# An antibody Fv on a DUF3060 protein

The starting design is an antibody Fv set against a largely β-stranded surface of a DUF3060 domain-containing protein from Sphingomonadales. All structures and binding outcomes here are computed predictions, not experimental measurements.

Target: MRLIRRVTVMAVAAVGLASLSAYAQDSFQGAGQNSQLDCAGKSAEIVGADNDLVITGACQRLEIQGASNRIRVDMAKNGIIEVTGASNTIHWTTPDGSRPRLRVTGAANRISGKAR

Starting design: VH: QVQLTESGPGLVAPSQSLSITCTVSGFSPTNYDFHWVRQPPGKGLEWLVVIDDDDYKLYNSALKSRLSISKDNSKSQVFLKMNSLQTDDTAMYYCARQRKDAYWGQGTTLTVSS VL: DIELTQSPATLSVTPGDSVSLSCRASQSLLFLLHWYQQKSHESPRLLIKYTSTLESGIPSRFSGSGSGTDFTLSINSVETEDFGMYFCQQAYSSSYTFGGGTKLEIK

Predicted complex (target, then binder):
Amino acid sequence: MRLIRRVTVMAVAAVGLASLSAYAQDSFQGAGQNSQLDCAGKSAEIVGADNDLVITGACQRLEIQGASNRIRVDMAKNGIIEVTGASNTIHWTTPDGSRPRLRVTGAANRISGKAR
Amino acid sequence: QVQLTESGPGLVAPSQSLSITCTVSGFSPTNYDFHWVRQPPGKGLEWLVVIDDDDYKLYNSALKSRLSISKDNSKSQVFLKMNSLQTDDTAMYYCARQRKDAYWGQGTTLTVSS
Amino acid sequence: DIELTQSPATLSVTPGDSVSLSCRASQSLLFLLHWYQQKSHESPRLLIKYTSTLESGIPSRFSGSGSGTDFTLSINSVETEDFGMYFCQQAYSSSYTFGGGTKLEIK
């Protein structure tokens, strides 16, 4: 399994070196893996197949390019889920049960959710 | 070790129904998709149906009216039924686990003949 | 249904040769294509999943490439155990169609 992080490097001359990772967008790349990711209130990108993922941190955007992934994701209110691929299963939660905006390309993808 | 084993009737008359059982061992069937695929003698492969862990099912559209699939996780078994058999349903029938690493059974032969 | 056309139908080679097998789809599959090997009297064996991901236990001389409608299985330095049938399968939509196969045989 390989985790690829897209890092937006901010000027970090300040005391907050521990916050450098808070600006990074997680990008997961894997096949057949069981993993947990943290959006940290931002975005996550998933590339691959046959992964079982738990994604926390109130994601504003979840992007999936893959097949046969099973994903449980904690979404922010008014977030977006984008899926390109096939046979992905996504169970989202939001604070109030409101549905994320969905953009889905491909076949047999199933996306459902409820309040947290 | 992971193993899938198909068992079925072997020989069936036309217009009858087929029941085949896939028995799974060496892993829990939870969180896996199970497929049925057939291969007529000397010919290529034809996908029939899948059932996932949530009991979601997809069927080969040409055969959907004659197929059903079910599973019993407590017995580690997956079941295929096919109605209104014809001689061109003669084939080797395989069950297969999808996701993570793939595994196929050895297959069971069905002959449809009067 | 999505049609898959495999070519060539038969490929005769000497062990040690490198070969490429083609699978062409009637519509875009994105990256959702699998490759299988089947030896005589055996069950199919998954080699490559999702265009280019090597299945566990498959030798690294096998590789897959392509996208959209055109896909290739490559075998670098064919070994005697590689002779048999090779099938592609689309994993894009229901009916999950297989190609007609390519027979890899000894020259």
């Amino acid at each position: 399994m390989r985790l690829i992080r897209r890092v937006t490097v901010m000027a970090v001359a300040a005391v907050g070196l521990a916050s450098l990772s808070a600006y990074a967008q997680d990008s997961f790349q894997g096949a057949g893996q069981n993993s947990q990711l943290d959006c940290a209130g931002k975005s996550a990108e998933i590339v691959g197949a046959d992964n079982d993922l738990v994604i926390t941190g109130a994601c504003q955007r979840l992007e999936i390019q893959g097949a046969s992934n099973r994903i449980r994701v904690d979404m922010a209110k008014n977030g977006i889920i984008e899926v390109t691929g096939a046979s992905n299963t996504i169970h989202w939660t939001t604070p109030d049960g409101s549905r994320p905006r969905l953009r889905v390309t491909g076949a047999a993808n199933r996306i459902s959710g409820k309040a947290r | 070790q992971v193993q899938l084993t198909e068992s079925g009737p072997g020989l069936v008359a036309p217009s009858q129904s087929l029941s085949i059982t896939c028995t799974v061992s060496g892993f829990s069937p939870t969180n896996y998709d199970f497929h049925w695929v057939r291969q007529p003698p000397g010919k290529g492969l034809e996908w029939l149906v899948v059932i996932d862990d949530d009991d979601y099912k997809l069927y080969n559209s040409a055969l959907k009216s004659r197929l059903s699939i079910s599973k019993d996780n407590s017995k580690s078994q997956v079941f295929l039924k096919m109605n209104s058999l014809q001689t061109d349903d003669t084939a080797m029938y395989y069950c297969a686990r999808q996701r993570k690493d793939a595994y196929w059974g050895q297959g069971t032969t069905l002959t449809v003949s009067s | 249904d999505i049609e898959l056309t495999q070519s060539p139908a038969t490929l005769s080679v000497t062990p040690g040769d490198s070969v490429s097998l083609s699978c062409r789809a009637s519509q875009s599959l994105l990256f959702l294509l699998h490759w299988y090997q089947q030896k005589s009297h055996e069950s199919p064996r998954l080699l490559i999943k999702y265009t280019s991901t090597l299945e566990s236990g498959i030798p690294s001389r096998f590789s897959g490439s392509g996208s959209g409608t055109d896909f290739t299985l490559s075998i670098n330095s064919v070994e005697t155990e590689d002779f048999g049938m090779y099938f592609c399968q689309q994993a894009y939509s229901s009916s999950y169609t297989f190609g007609g196969g390519t027979k890899l045989e000894i020259k």

H: and L: mark the binder's heavy and light chains, and unprefixed residues belong to the target. Numbering runs sequentially along each chain.

The heavy chain faces charged residues. H:D52 and H:D54 form salt bridges with R110, H:D54 also pairs with R70, and H:Y56 lies against R110. H:R99 and H:K100 both pair with the target's D52.

The light chain covers mostly small residues: L:F31 rests on Q65 and G66, L:L32 on G85 and A86, L:Y50 on A49 and A67, and L:Y92 on G106. L:Y50 also hydrogen-bonds to D50 and S68, and L:Y96 to S87. Each candidate is compared with the parent sequence, the best design so far.

## Around the charged patch

For the H:R99Q plus L:L30I candidate, predicted binding deteriorates sharply. In the parent, H:R99 of CDR-H3 packs against D50 and R70, pairs with D52 and hydrogen-bonds to the S68 backbone, while L:L30 of CDR-L1 only grazes T84 and G85. The candidate has no reliable pose. Losing the arginine's charge and reach is a plausible cause, but neither swap is tested alone. Both are dropped.

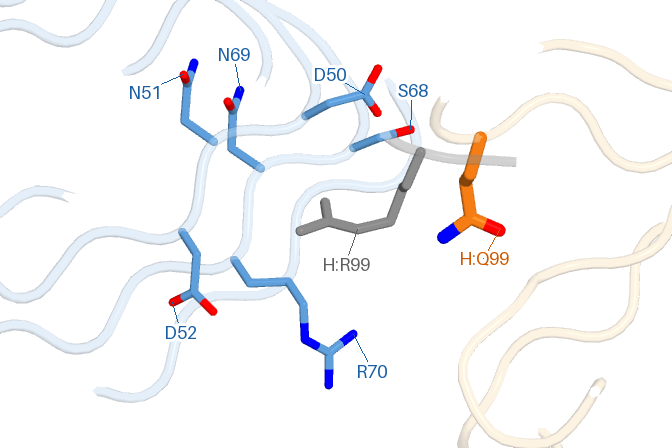
H:R99Q near target D50, D52, S68 and R70, with the old side chain gray, the new one orange and target residues blue. The close-ups each come from a single predicted structure, whose polar contacts are dashed; the description keeps to bonds found in a majority of the models.

If H:Y56L and H:K100R are made, the binder is expected to bind far worse. Again no dependable pose emerges. Leucine removes the flat ring that CDR-H2 lays on R110. Arginine keeps the positive charge, but its broader tip may fit poorly where lysine contacts G32, N34, D50 and D52. Either swap could be responsible, and neither is kept.

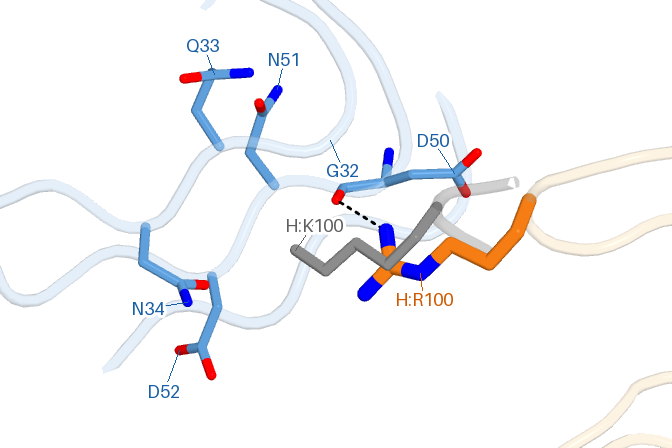
H:K100R with target G32, N34, D50 and D52.

Against the target, the H:D54E candidate is predicted to outperform the parent sequence. The CDR-H2 aspartate bridges R70 and R110; glutamate keeps R110, trades R70 for R72 and adds a hydrogen bond to H91. One extra methylene seems to bring the same charge within reach of more partners. The swap is carried forward.

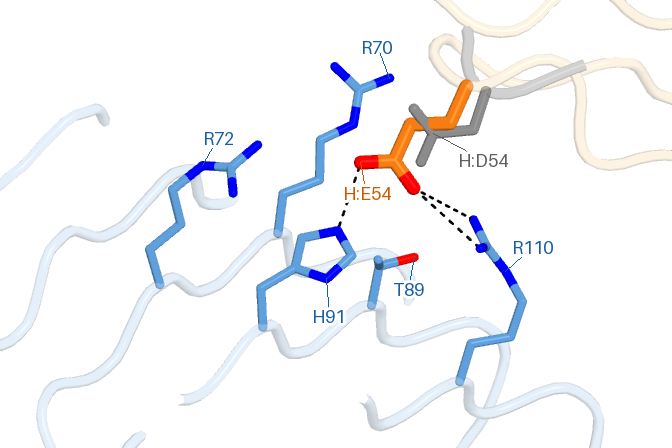
H:D54E among target R70, R72, H91 and R110.

Carrying H:Y56L, L:L30I and L:A91G, the modelled complex appears far less stable than the parent's. No convincing pose is found. The swaps remove the ring on R110, reshape a side chain near T84 and G85, and delete a CDR-L3 methyl that brushes A86. H:Y56L and L:L30I now each appear in two severe losses, making both suspect without isolating either. All three are discarded.

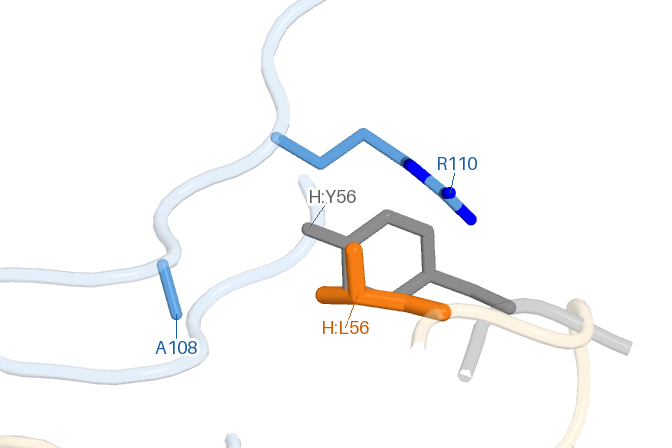
H:Y56L beside target A108 and R110.

## CDR-L3 and the R70 region

L:A91L is worth a look, because it leaves predicted binding about where it was. Alanine only skims A86, and leucine makes no lasting target contact. The extra bulk seems tolerated but unused, so the parent stands.

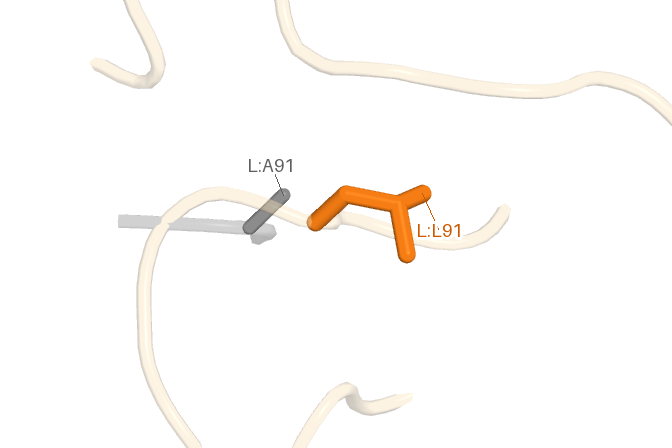
L:A91L, with no target residue close enough to draw.

The modelled interface after H:D53W, H:Y56F and H:Q98V is plausibly more stable. H:D53 gives up a salt bridge to R70, and the tryptophan packs against both R70 and T89. A broad ring can lie along an arginine side chain, which may repay the lost charge pair. H:F56 still covers R110, suggesting that the tyrosine hydroxyl is dispensable. H:V98 loses the glutamine's faint contact with D50. All three swaps enter the parent, with individual credit unresolved.

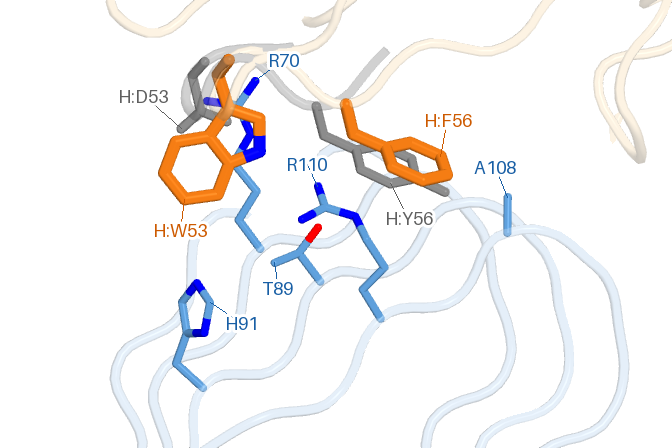
H:D53W and H:Y56F with target R70, T89, H91 and R110.

For the H:N31D plus L:Y92V candidate, computed binding stays much the same. CDR-H1 residue H:31 hydrogen-bonds to R70 through its own backbone, which aspartate does equally well. L:Y92 by now only brushes A86, G106 and A107, and valine still brushes both alanines. Little changes at the interface, and neither swap is kept.

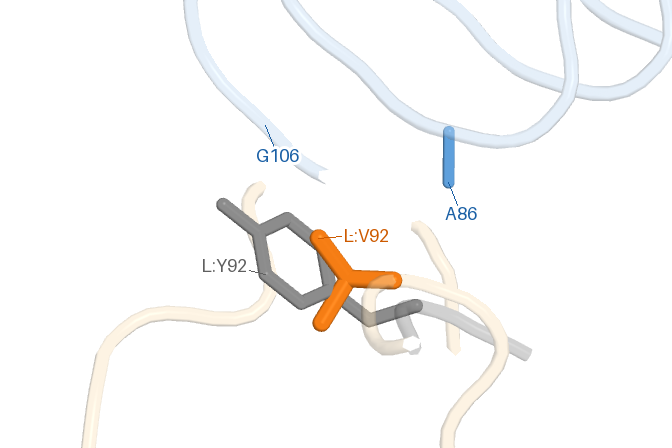
L:Y92V near target A86 and G106.

## The light-chain loops and their surroundings

With L:L32V and L:A91L, the binder is expected to bind better. CDR-L1 residue L:32, now resting on A67, keeps that contact as valine, while L:L91 lightly touches A86 and S87. Elsewhere, L:F31 gains packing on A67, L:Y92 settles on A86 and H:R99 adds a salt bridge to D50. Since L:A91L alone was neutral in an earlier parent, the valine or the combination probably matters, perhaps by letting neighbors sit closer. Both swaps are kept.

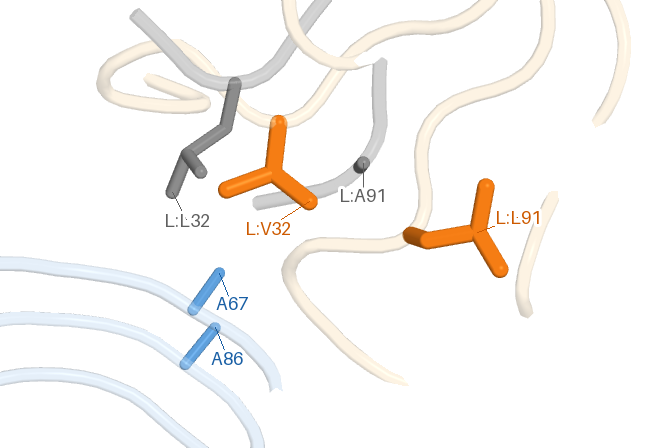
L:L32V and L:A91L with target A67 and A86.

The L:F31N candidate is predicted to perform on par with the parent sequence. Phenylalanine covers G66 and A67, whereas the smaller, polar asparagine holds no steady contact. That packing apparently contributes little. The parent retains L:F31.

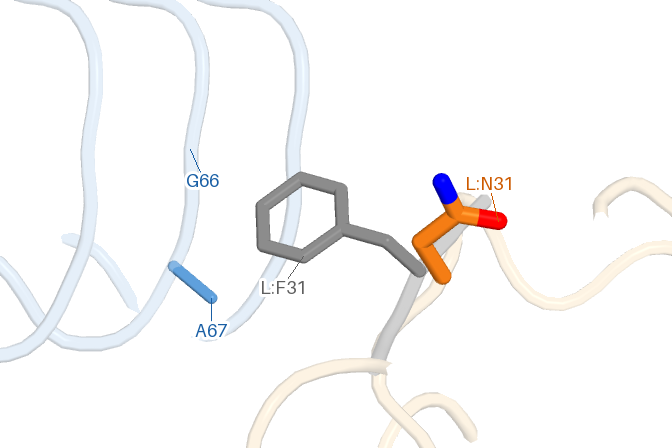
L:F31N beside target G66 and A67.

Carrying H:Y32L and L:V32P, the complex appears less stable in the prediction. The tyrosine's light touch on R70 and the valine's packing on A67 both disappear, and the pose shifts. New packing forms on H91, D50 and A31, but hydrogen bonds from H:N31 to R70, H:R99 to N51 and H:K100 to G32 are lost. Proline may distort CDR-L1, though the heavy-chain swap could also be responsible. Neither is adopted.

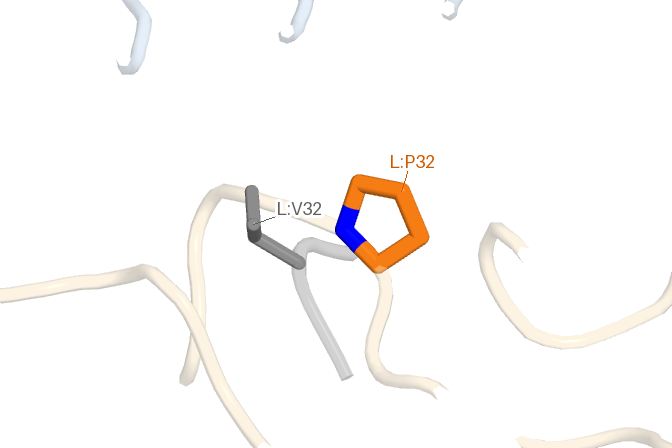
L:V32P, with the old binder laid onto the new pose and no target residue near enough to draw.

L:S94F deserves a look, because it impairs predicted binding. Neither serine nor phenylalanine at this CDR-L3 position steadily touches the target, so the contacts offer no explanation. The serine stays.

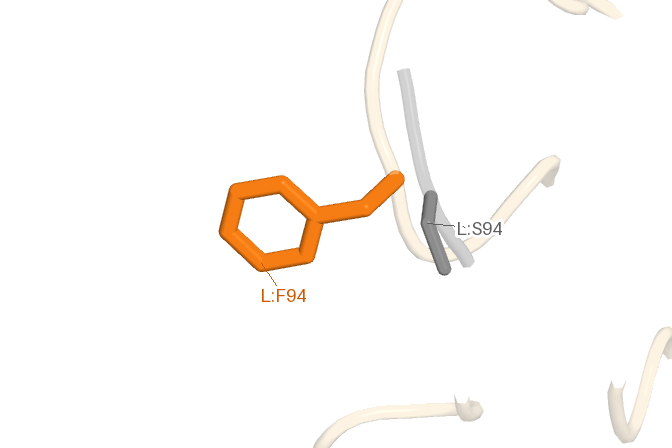
L:S94F, with no target residue within drawing range.

## The heavy-chain loops and the rim

The computed interface after H:Y32R is plausibly less stable. The CDR-H1 tyrosine just reaches R70, while arginine makes no steady contact. H:K100 also loses hydrogen bonds to the G32 and D50 backbones, and L:Y92 loses its packing on A86. Repulsion from R70 is possible, but uncharged leucine also appeared here in a poorer candidate, so the ring may help support the neighboring loops. The tyrosine remains.

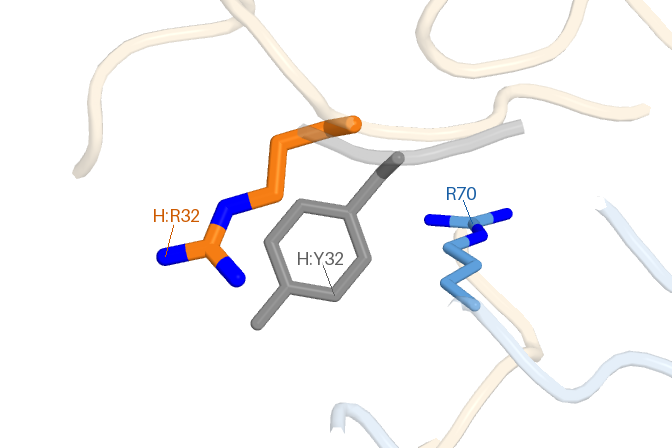
H:Y32R near target R70.

For the H:D52Q plus H:K100T candidate, predicted binding persists about unchanged. Glutamine replaces the salt bridge to R110 with hydrogen bonds to R110 and S87. Threonine abandons the lysine's network with G32, N34, D50 and the target's D52, merely grazing D50. L:F31 leaves A67, but H:W53 gains a hydrogen bond to T89, H:L58 packs on A108 and L:Y92 on G85. These gains may offset the lost salt bridges. The parent is unchanged.

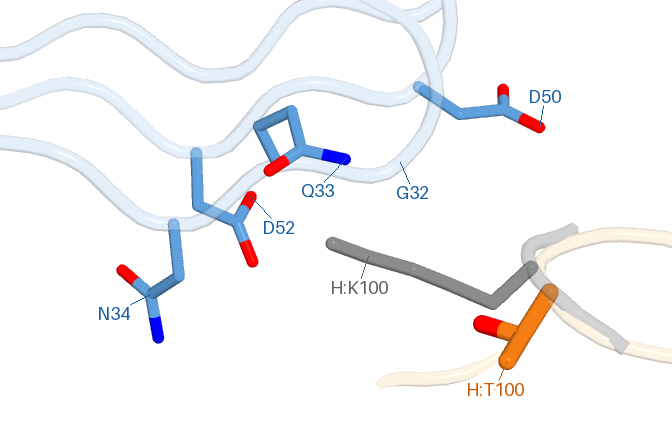
H:K100T with target G32, N34, D50 and D52.

If L:T53I and L:S93G are made, the binder is predicted to bind better. In CDR-L2, isoleucine just reaches A31, where threonine had no steady contact. In CDR-L3, glycine skims A107 as serine did. L:Y92 gains packing on G85 and H:K100 on D50, although the lysine loses its hydrogen bonds to the G32 and D50 backbones and L:F31 leaves A67. A nonpolar contact and a more pliable loop could both help, but the contacts do not settle it. Both swaps are carried forward.

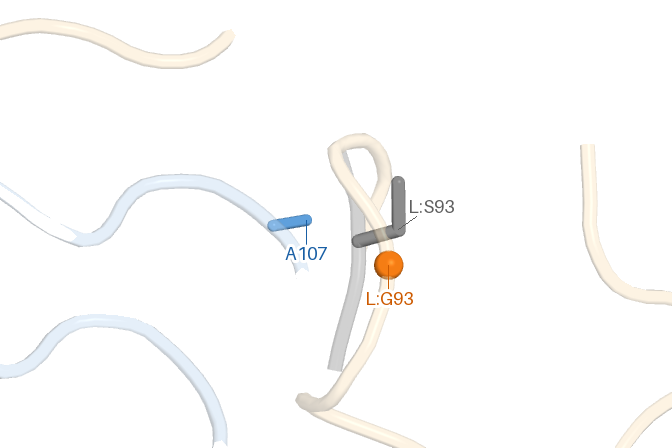
L:S93G beside target A107.

Against the target, the H:Y32V plus H:D33E candidate is expected to do worse than the parent sequence. Valine loses the tyrosine's slight contact with R70, and glutamate only grazes the arginine that H:D33 held in a salt bridge. H:R99 trades a hydrogen bond to S68 for packing. The longer acid may fit poorly, but losing the ring could also explain the result. Neither swap is kept.

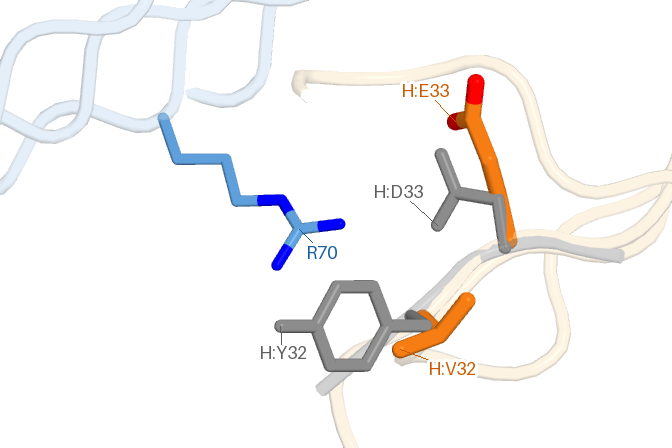
H:D33E and H:Y32V with target R70.

## What this target wants

The best design carries H:D53W, H:D54E, H:Y56F, H:Q98V, L:L32V, L:T53I, L:A91L and L:S93G. It is predicted to bind far better than the start, with a confidently modelled interface.

Final design: VH: QVQLTESGPGLVAPSQSLSITCTVSGFSPTNYDFHWVRQPPGKGLEWLVVIDWEDFKLYNSALKSRLSISKDNSKSQVFLKMNSLQTDDTAMYYCARVRKDAYWGQGTTLTVSS VL: DIELTQSPATLSVTPGDSVSLSCRASQSLLFVLHWYQQKSHESPRLLIKYTSILESGIPSRFSGSGSGTDFTLSINSVETEDFGMYFCQQLYGSSYTFGGGTKLEIK

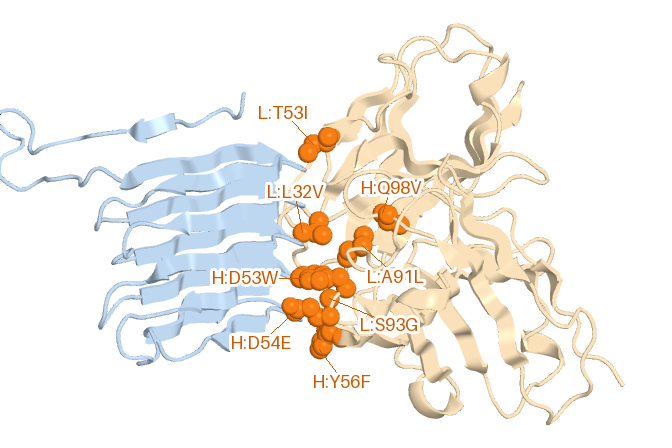
The final complex, with the target pale blue, the binder pale orange and side chains that differ from the start as orange spheres.

The predictions favor surrounding the target's arginines with acids and rings. H:D33 pairs with R70, and H:W53 packs on R70 and T89. H:E54 reaches R110 and H91, while an aromatic residue at H:56 covers R110. At the acidic D50 and D52, they favor keeping H:R99, with its salt bridges and hydrogen bonds. The charges on H:D52 and H:K100 seem negotiable, at least when replaced together.

Over the target's glycines and alanines, the predictions favor close nonpolar packing: compact L:V32 on A67, L:Y50 on A49 and L:Y92 on G85 and A86. L:Y50 and L:Y96 add hydrogen bonds to D50 and S87, while the ring at L:31 appears optional.

They disfavor replacing H:Y32 or putting phenylalanine at L:94, although neither position makes much target contact. H:R99Q, H:Y56L, H:K100R, H:D33E, L:L30I, L:A91G and L:V32P also warrant caution, though each appears in poorer candidates only alongside other swaps.